The starting design is a 93-residue helical minibinder, modelled against its target, a MarR family transcriptional regulator from Chloroflexota.

Target sequence: MPEAAASSKSTNEQIARRTLDIIPLVMRVMSAEMRHGTHGVAANHAPILGILEMRPHTLSELAERASVSAPTMSTTITTLEERGWVVRRRSETDRRVVWVEIAQPGRDALAVMQHDVQTRIAQLLTGLSTEQQTALVEGLTVLRDVFAAALEQDPILRKD

Starting design: SEEEARREYRRQLERLRRELYRLQREHRREMARAAREAEGEEELEAVRDRAADIVIMAGMIDLMIDEALRAKPPYYDAALELLRRLLAVSRRM

Modelled complex:
């Protein structure tokens, strides 16, 4: 019967829409906590540390991604370096190239910030009933498992 | 072909990244103007908070574009849709 098939398809489309709608809201909560937290990471520092956690970058690359001038980024990197969060290395083969790497204290600062965000989200959830919490855990588990299976079955998505 | 689709997808991602960078420059100019026009410390602090939120959001979107470069054809449309929604959020900030 087309009605049964249409209803099932409509439900999956609704789930997909709700999934996509939630992501911006979560990002706004994360942004607000990152701005107001006591972790000591300034707003313009967090994205830079996040980029560097993925891989080292040249100073020029960082400036481009942050949409600031090279002198401005150099000043910012000096601040992060003074905190011990990053290290600066001049290229041995091209002294015009300056590499920037995140250091362990920088990774630790990011970890504290991430924990603060998680704690804030947990606080927002304390208003939920036990029934709502159970439903949310079940729904998120199903959704996570769907995406994890998709990533596992696609070798390119699995990175490595 | 798959190669043409992947090339077009990467072009779309690059367009979104250029749009993100353009929005960041526009927001920076807007926040600078708002800071000059602020009346009192409370209004200035609100401008700074808004500027910080915009910078953090832009940084997160930029990192998500990096992740989207790894997507495969079944996920191209979903990744682009999500990024366009996030850019729309950033634009309204």
């Amino acid at each position: 019967m087309p009605e049964a098939a249409a209803s099932s398809k409509s439900t999956n489309e609704q789930i997909a829409r709700r999934t996509l709608d939630i992501i911006p809201l979560v990002m706004r909560v994360m942004s607000a906590e990152m701005r107001h937290g006591t972790h000591g990471v300034a707003a313009n520092h967090a994205p830079i540390l996040g980029i560097l956690e993925m891989r080292p970058h040249t100073l020029s690359e960082l400036a481009e991604r942050a949409s600031v001038s090279a002198p401005t980024m150099s000043t910012t990197i000096t601040t992060l370096e003074e905190r011990g969060w990053v290290v600066r290395r001049r290229s041995e083969t091209d002294r015009r190239v300056v590499w920037v790497e995140i250091a362990q204290p920088g990774r630790d600062a990011l970890a504290v910030m991430q924990h603060d965000v998680q704690t804030r989200i947990a606080q927002l959830l304390t208003g939920l009933s036990t029934e709502q919490q159970t439903a949310l855990v079940e729904g998120l588990t199903v959704l996570r498992d769907v995406f994890a299976a998709a990533l596992e079955q696609d070798p390119i998505l699995r990175k490595d | 072909s798959e190669e043409e689709a992947r090339r077009e997808y990467r072009r779309q991602l690059e367009r979104l990244r250029r749009e993100l960078y353009r929005l960041q420059r526009e927001h920076r100019r807007e926040m600078a103007r708002a800071a000059r026009e602020a009346e009192g410390e409370e209004e200035l602090e609100a401008v700074r908070d808004r500027a910080a939120d915009i910078v953090i959001m832009a940084g997160m979107i930029d990192l998500m574009i990096d992740e989207a470069l790894r997507a495969k054809p079944p996920y191209y449309d979903a990744a682009l849709e999500l990024l366009r929604r996030l850019l729309a959020v950033s634009r309204r900030m």

The binder's second helix lies across the target's Met27, Met34 and Ile51, with acidic side chains reaching target Arg35 and Arg65. Its first helix meets the target around Ser67, and its third covers target Leu20, Ile23 and Pro24. Every structure and outcome here is computed, with no binding experiment behind it. Mutations are always in the binder, and each variant builds on the best design so far.

D62E lengthens an aspartate that forms a salt bridge with target Arg65, and A71H replaces a loop alanine with no lasting contact. Would you agree that this variant is a better binder than the start? Disagree; it is predicted to bind worse. The model cannot place it reliably. The bridge may depend on aspartate's shorter reach, though the histidine could also be responsible.

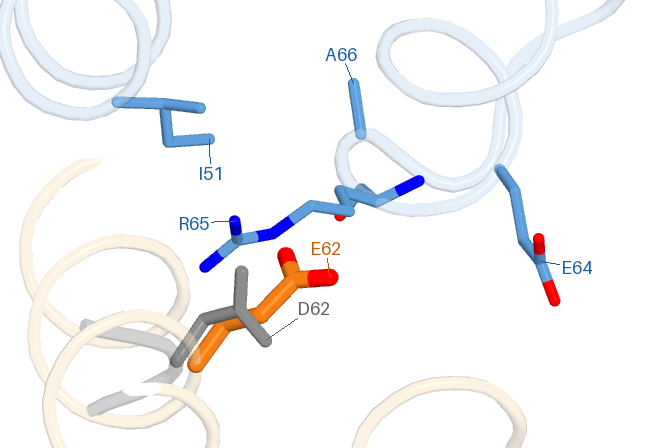
D62E, laid onto the earlier design's pose near target Glu64 and Arg65, with the old side chain gray, the new one orange and target residues blue. Only one of the repeated predictions is pictured each time, with dashes for its possible hydrogen bonds; the discussion ignores those that don't recur across predictions.

I61W enlarges a residue that grazes target Met27, while L63I reshapes one resting against target Gly50 and Ile51. Is this variant predicted to improve on the start? No, it is a step backward, and its position on the target is uncertain. Tryptophan may be too bulky, or isoleucine's branching near the backbone may fit poorly.

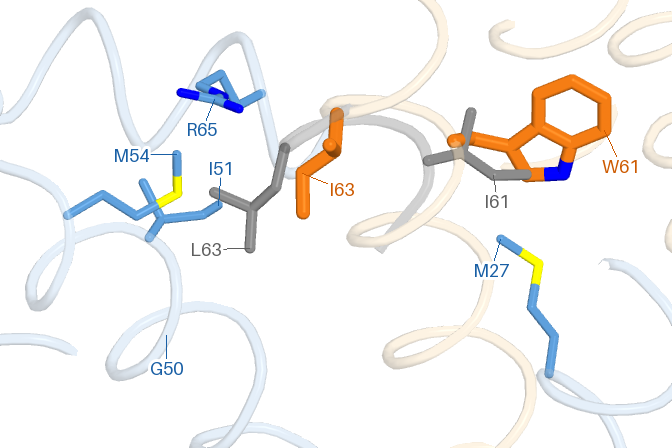
L63I and I61W, with target Met27, Gly50 and Ile51.

Y21R replaces a tyrosine lying against target Arg65, and A52F enlarges an alanine touching target Arg35. Is the pair an improvement for binding? Yes, a predicted improvement, and both mutations are carried forward. Arg21 forms a salt bridge with target Glu64 and a backbone hydrogen bond with Ser67. Phe52 spreads over target Met34, Arg35 and Ala43, and binder Arg25 gains a hydrogen bond to target Ser67. Charge pairing and added nonpolar contact may both help, but their shares cannot be separated.

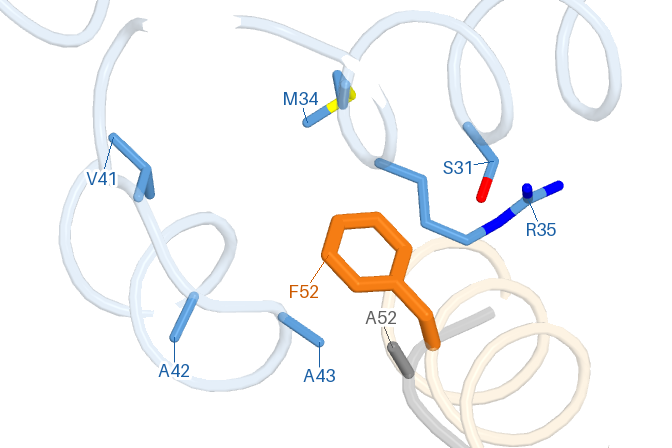
A52F beside target Met34, Arg35 and Ala43.

V55I adds a carbon to a valine touching target Ala43. Is this variant stronger or weaker than the best design so far? Neither; predicted binding is about equal, so valine stays. Isoleucine meets the same alanine, which suggests the extra carbon finds little more to cover.

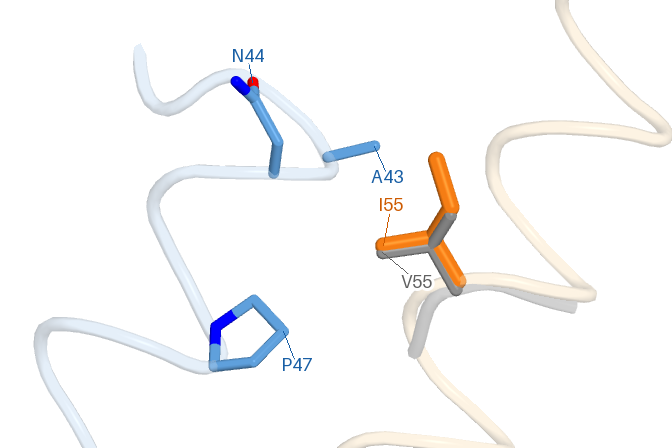
V55I near target Ala43, Asn44 and Pro47.

F52A removes the ring covering target Met34, Arg35 and Ala43, and D62N neutralizes the aspartate paired with target Arg65. Keep, cut or indifferent? Cut; predicted binding worsens sharply, and no dependable arrangement emerges. The starting design docked with Ala52, which casts suspicion on the lost charge, although losing the ring may add to the damage.

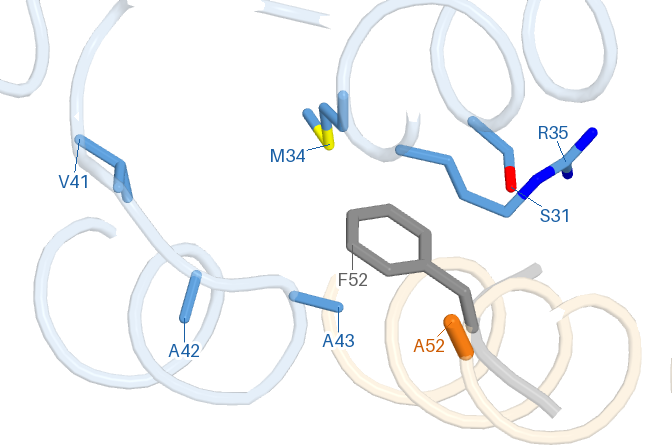
F52A beside target Met34, Arg35 and Ala43.

Assume R25F replaces the arginine hydrogen-bonded to target Ser67, and L82Q replaces a leucine nestled against target Leu20 and Ile23. Is binding predicted to drop? Yes, it is. Phe25 makes no stable contact, while Gln82 keeps the leucine's neighbours, and binder Gln24 gains a hydrogen bond to the backbone of target Arg65. A polar amide probably suits that greasy patch poorly, but the change at 25 may also matter.

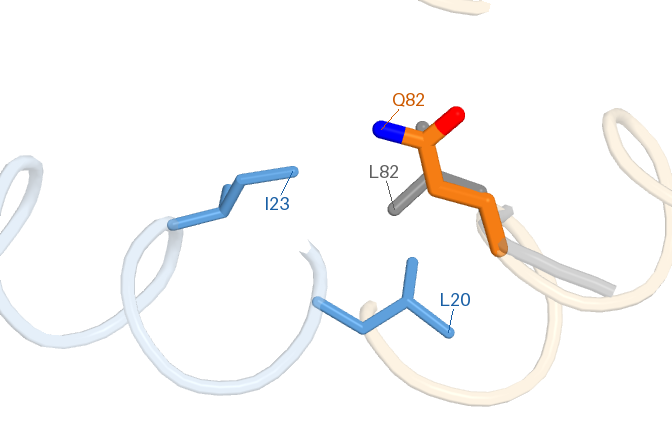
L82Q against target Leu20 and Ile23.

L82M puts methionine in place of that same leucine, next to target Leu20 and Ile23. Would you agree that it makes a better binder? Disagree; the prediction is about equal, and leucine stays. Methionine keeps those contacts, consistent with a site that accepts different nonpolar side chains. Binder Arg25 loses its hydrogen bond to target Ser67, so that bond appears dispensable.

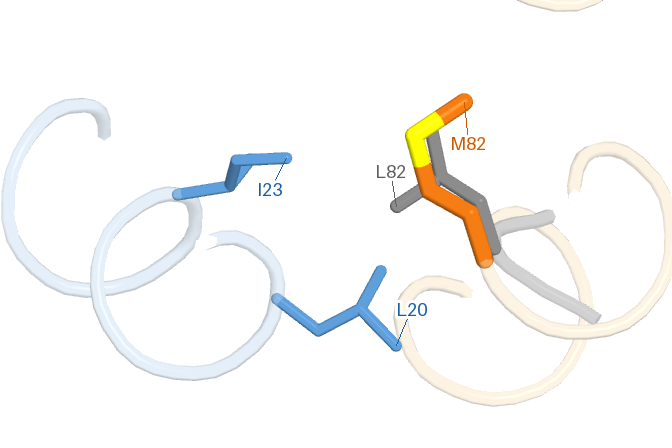
L82M against target Leu20 and Ile23.

L63F changes the leucine touching target Ile51, and Y75I changes the tyrosine touching target Ala150. Is this variant predicted to beat the best design so far? No, they are roughly equal, and neither mutation is kept. Ile75 still reaches Ala150, but Phe63 has no consistent partner, and binder Ile56 loses touch with target Pro47. Neither lost contact seems essential, unless Ile75 compensates.

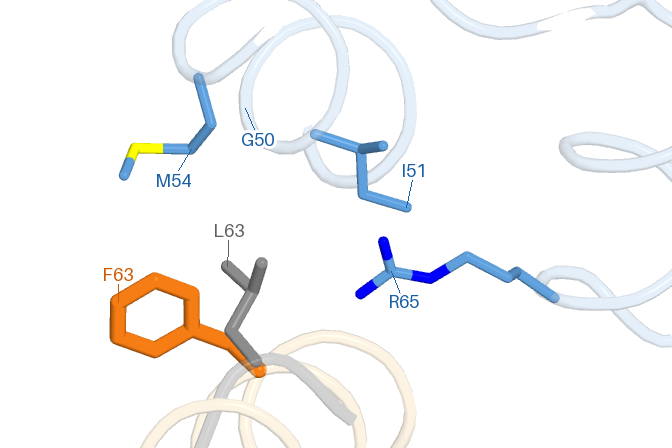
L63F near target Gly50, Ile51 and Met54.

R28H replaces an arginine that hydrogen-bonds to the backbone of target Ala66 and Ser67, and I61F enlarges the isoleucine at the edge of target Met27. Is this an improvement? No, it is predicted to be a large step backward, with no trustworthy docking. Histidine may be too short to reach that backbone. This is also another setback involving an aromatic at 61, so crowding there is plausible too.

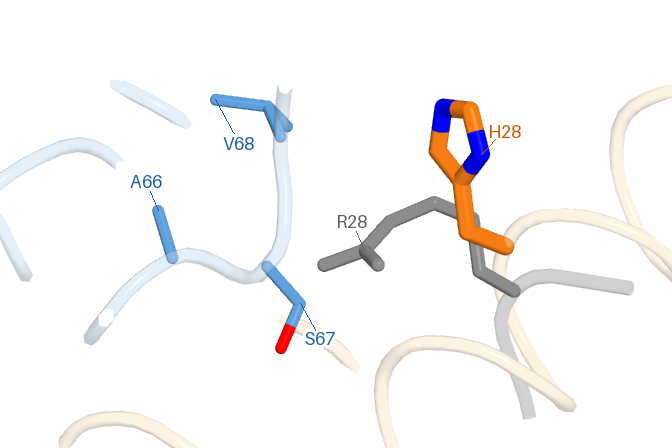
R28H near target Ala66, Ser67 and Val68.

I56V shortens a residue in contact with target Ser31, Met34 and Pro47, while Y75F removes the hydroxyl from the tyrosine beside target Ala150. Stronger binder or weaker? A weaker one, by prediction. Val56 touches Ala43 in place of Pro47, and Phe75 stays on Ala150. Binder Arg28 and Arg70 lose hydrogen bonds to the backbone of target Ala66 and Glu152, respectively. The smaller valine may let the binder shift, though neither mutation is tested alone.

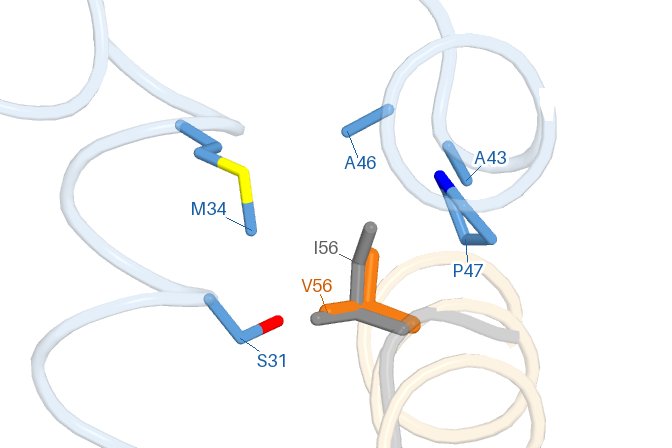
I56V among target Ser31, Met34, Ala43 and Pro47.

A78W puts a large ring on the third helix, where alanine makes no regular contact with the target. Keep, cut or indifferent? Keep; predicted binding improves, and Trp78 is carried forward. It settles against target Thr19, Leu20, Ile23 and Phe147. Covering this largely hydrophobic surface, beyond alanine's reach, likely outweighs the contacts lost between binder Ile56 and target Pro47, and between binder Val89 and target Pro24.

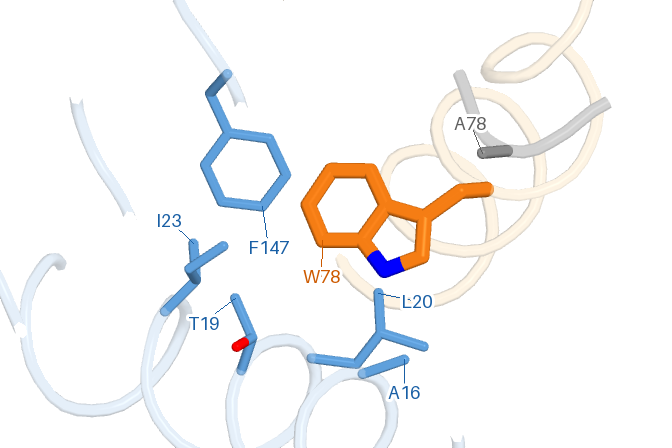
A78W with target Thr19, Leu20, Ile23 and Phe147.

Assume V55I returns at the valine beside target Ala43, together with M57Q at a methionine lying against target Met27. Is binding predicted to drop? No, it is predicted to rise, and both mutations are carried forward. Ile55 still touches Ala43, while Gln57 keeps the Met27 contact and adds a hydrogen bond to target Ser31. Since V55I alone made little difference earlier, glutamine is the likelier source of the gain.

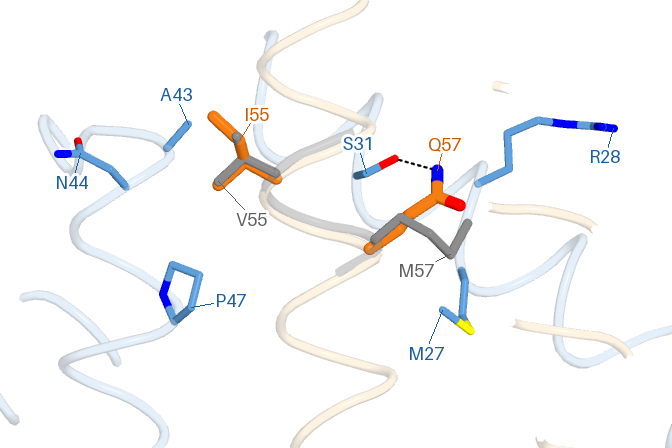
M57Q and V55I, with target Met27, Ser31 and Ala43.

I55L rearranges the side chain touching target Ala43, and D62N again removes the charge facing target Arg65. Would you agree that this variant binds better? Disagree; it is predicted to bind far worse, and the model finds no convincing fit. Both variants with Asn62 fare very badly, which points toward the salt bridge without clearing Leu55.

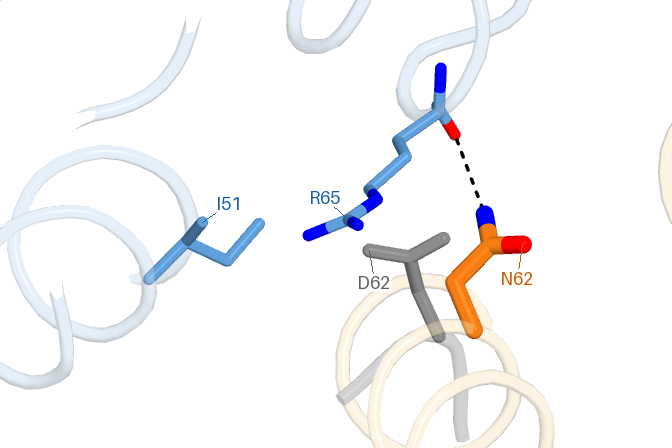
D62N near target Ile51 and Arg65.

D53A removes an aspartate bridged to target Arg35, and D66E lengthens one bridged to target Arg65. Is the variant predicted to be an improvement? No, it is a long step backward. Ala53 only brushes target Ser31, and Glu66 turns to target Met54 and Arg55. Binder Glu45 picks up target Arg35, while binder Met60 and Leu63 gain contacts with target Met34 and Met54, respectively. The interface appears to rearrange, with the new pairings a poor substitute for the original ones.

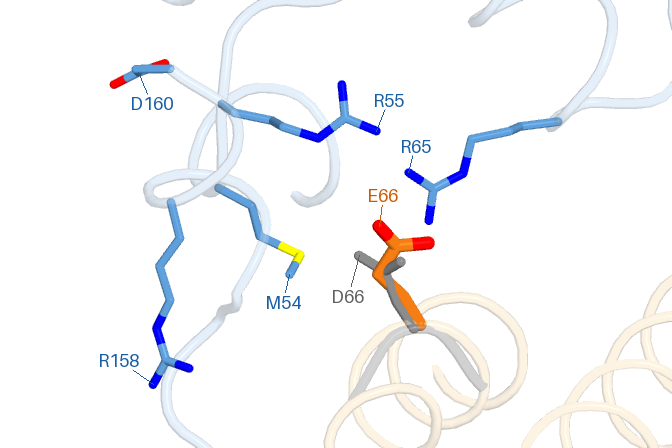
D66E with target Met54, Arg55 and Arg65.

F52L trades the ring over target Met34, Arg35 and Ala43 for leucine, and L63N makes the residue beside target Ile51 polar. Does this improve on the best design so far? No, predicted binding is much worse, and the placement is unreliable. Leucine may cover less than the ring does. Asparagine may be costly next to a nonpolar surface, and it is less suited to a helix than leucine.

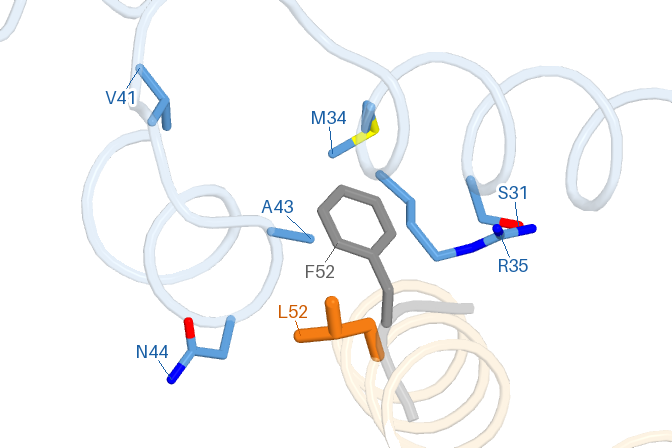
F52L near target Met34, Arg35 and Ala43.

Q57Y replaces the glutamine that touches target Met27 and hydrogen-bonds to Ser31. R85K replaces an arginine that lies along target Leu20 and pairs with Asp21. Stronger binder or weaker? The prediction is a weaker one. Tyr57 contacts target Met27 and Arg28 but lacks the Ser31 bond. Lys85 keeps the salt bridge and the Leu20 contact and adds target Pro24, while binder Arg21 no longer rests against target Ser67. The missing hydrogen bond is a plausible cause, though lysine may contribute.

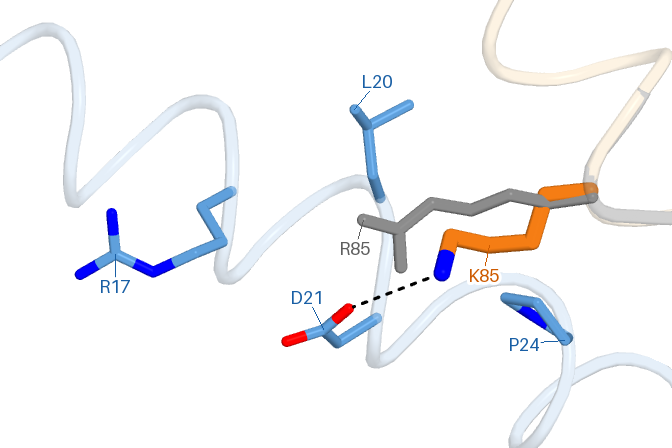
R85K with target Leu20, Asp21 and Pro24.

The best design overall carries Y21R, A52F, V55I, M57Q and A78W. It is predicted to bind far better than the start, with a confidently modelled interface.

Final design: SEEEARREYRRQLERLRRELRRLQREHRREMARAAREAEGEEELEAVRDRAFDIIIQAGMIDLMIDEALRAKPPYYDWALELLRRLLAVSRRM

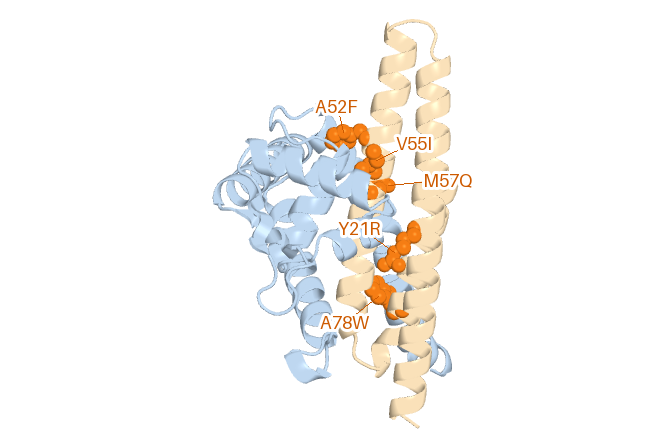
The final complex, with the target pale blue, the binder pale orange and the side chains that differ from the start as orange spheres.

The predictions favor a binder that covers this target's nonpolar patches. The clearest case is tryptophan at binder position 78, against target Leu20, Ile23 and Phe147, with leucine or methionine nearby at 82. On the second helix they favor phenylalanine at 52 and isoleucine at 56 over target Met34 and Ala43, and glutamine at 57 to meet both Met27 and Ser31.

Around these patches, the favored design has aspartates at 53 for target Arg35 and at 62 and 66 for target Arg65. Its arginines at 21, 28 and 85 meet target Glu64, the backbone around Ser67, and Asp21, respectively. The predictions caution against neutralizing or lengthening those aspartates, shortening the side chains at 28 or 56, placing aromatics at 57 or 61, and putting polar residues at 63 or 82. Each caution comes from paired mutations, so the blame on any single position remains an inference.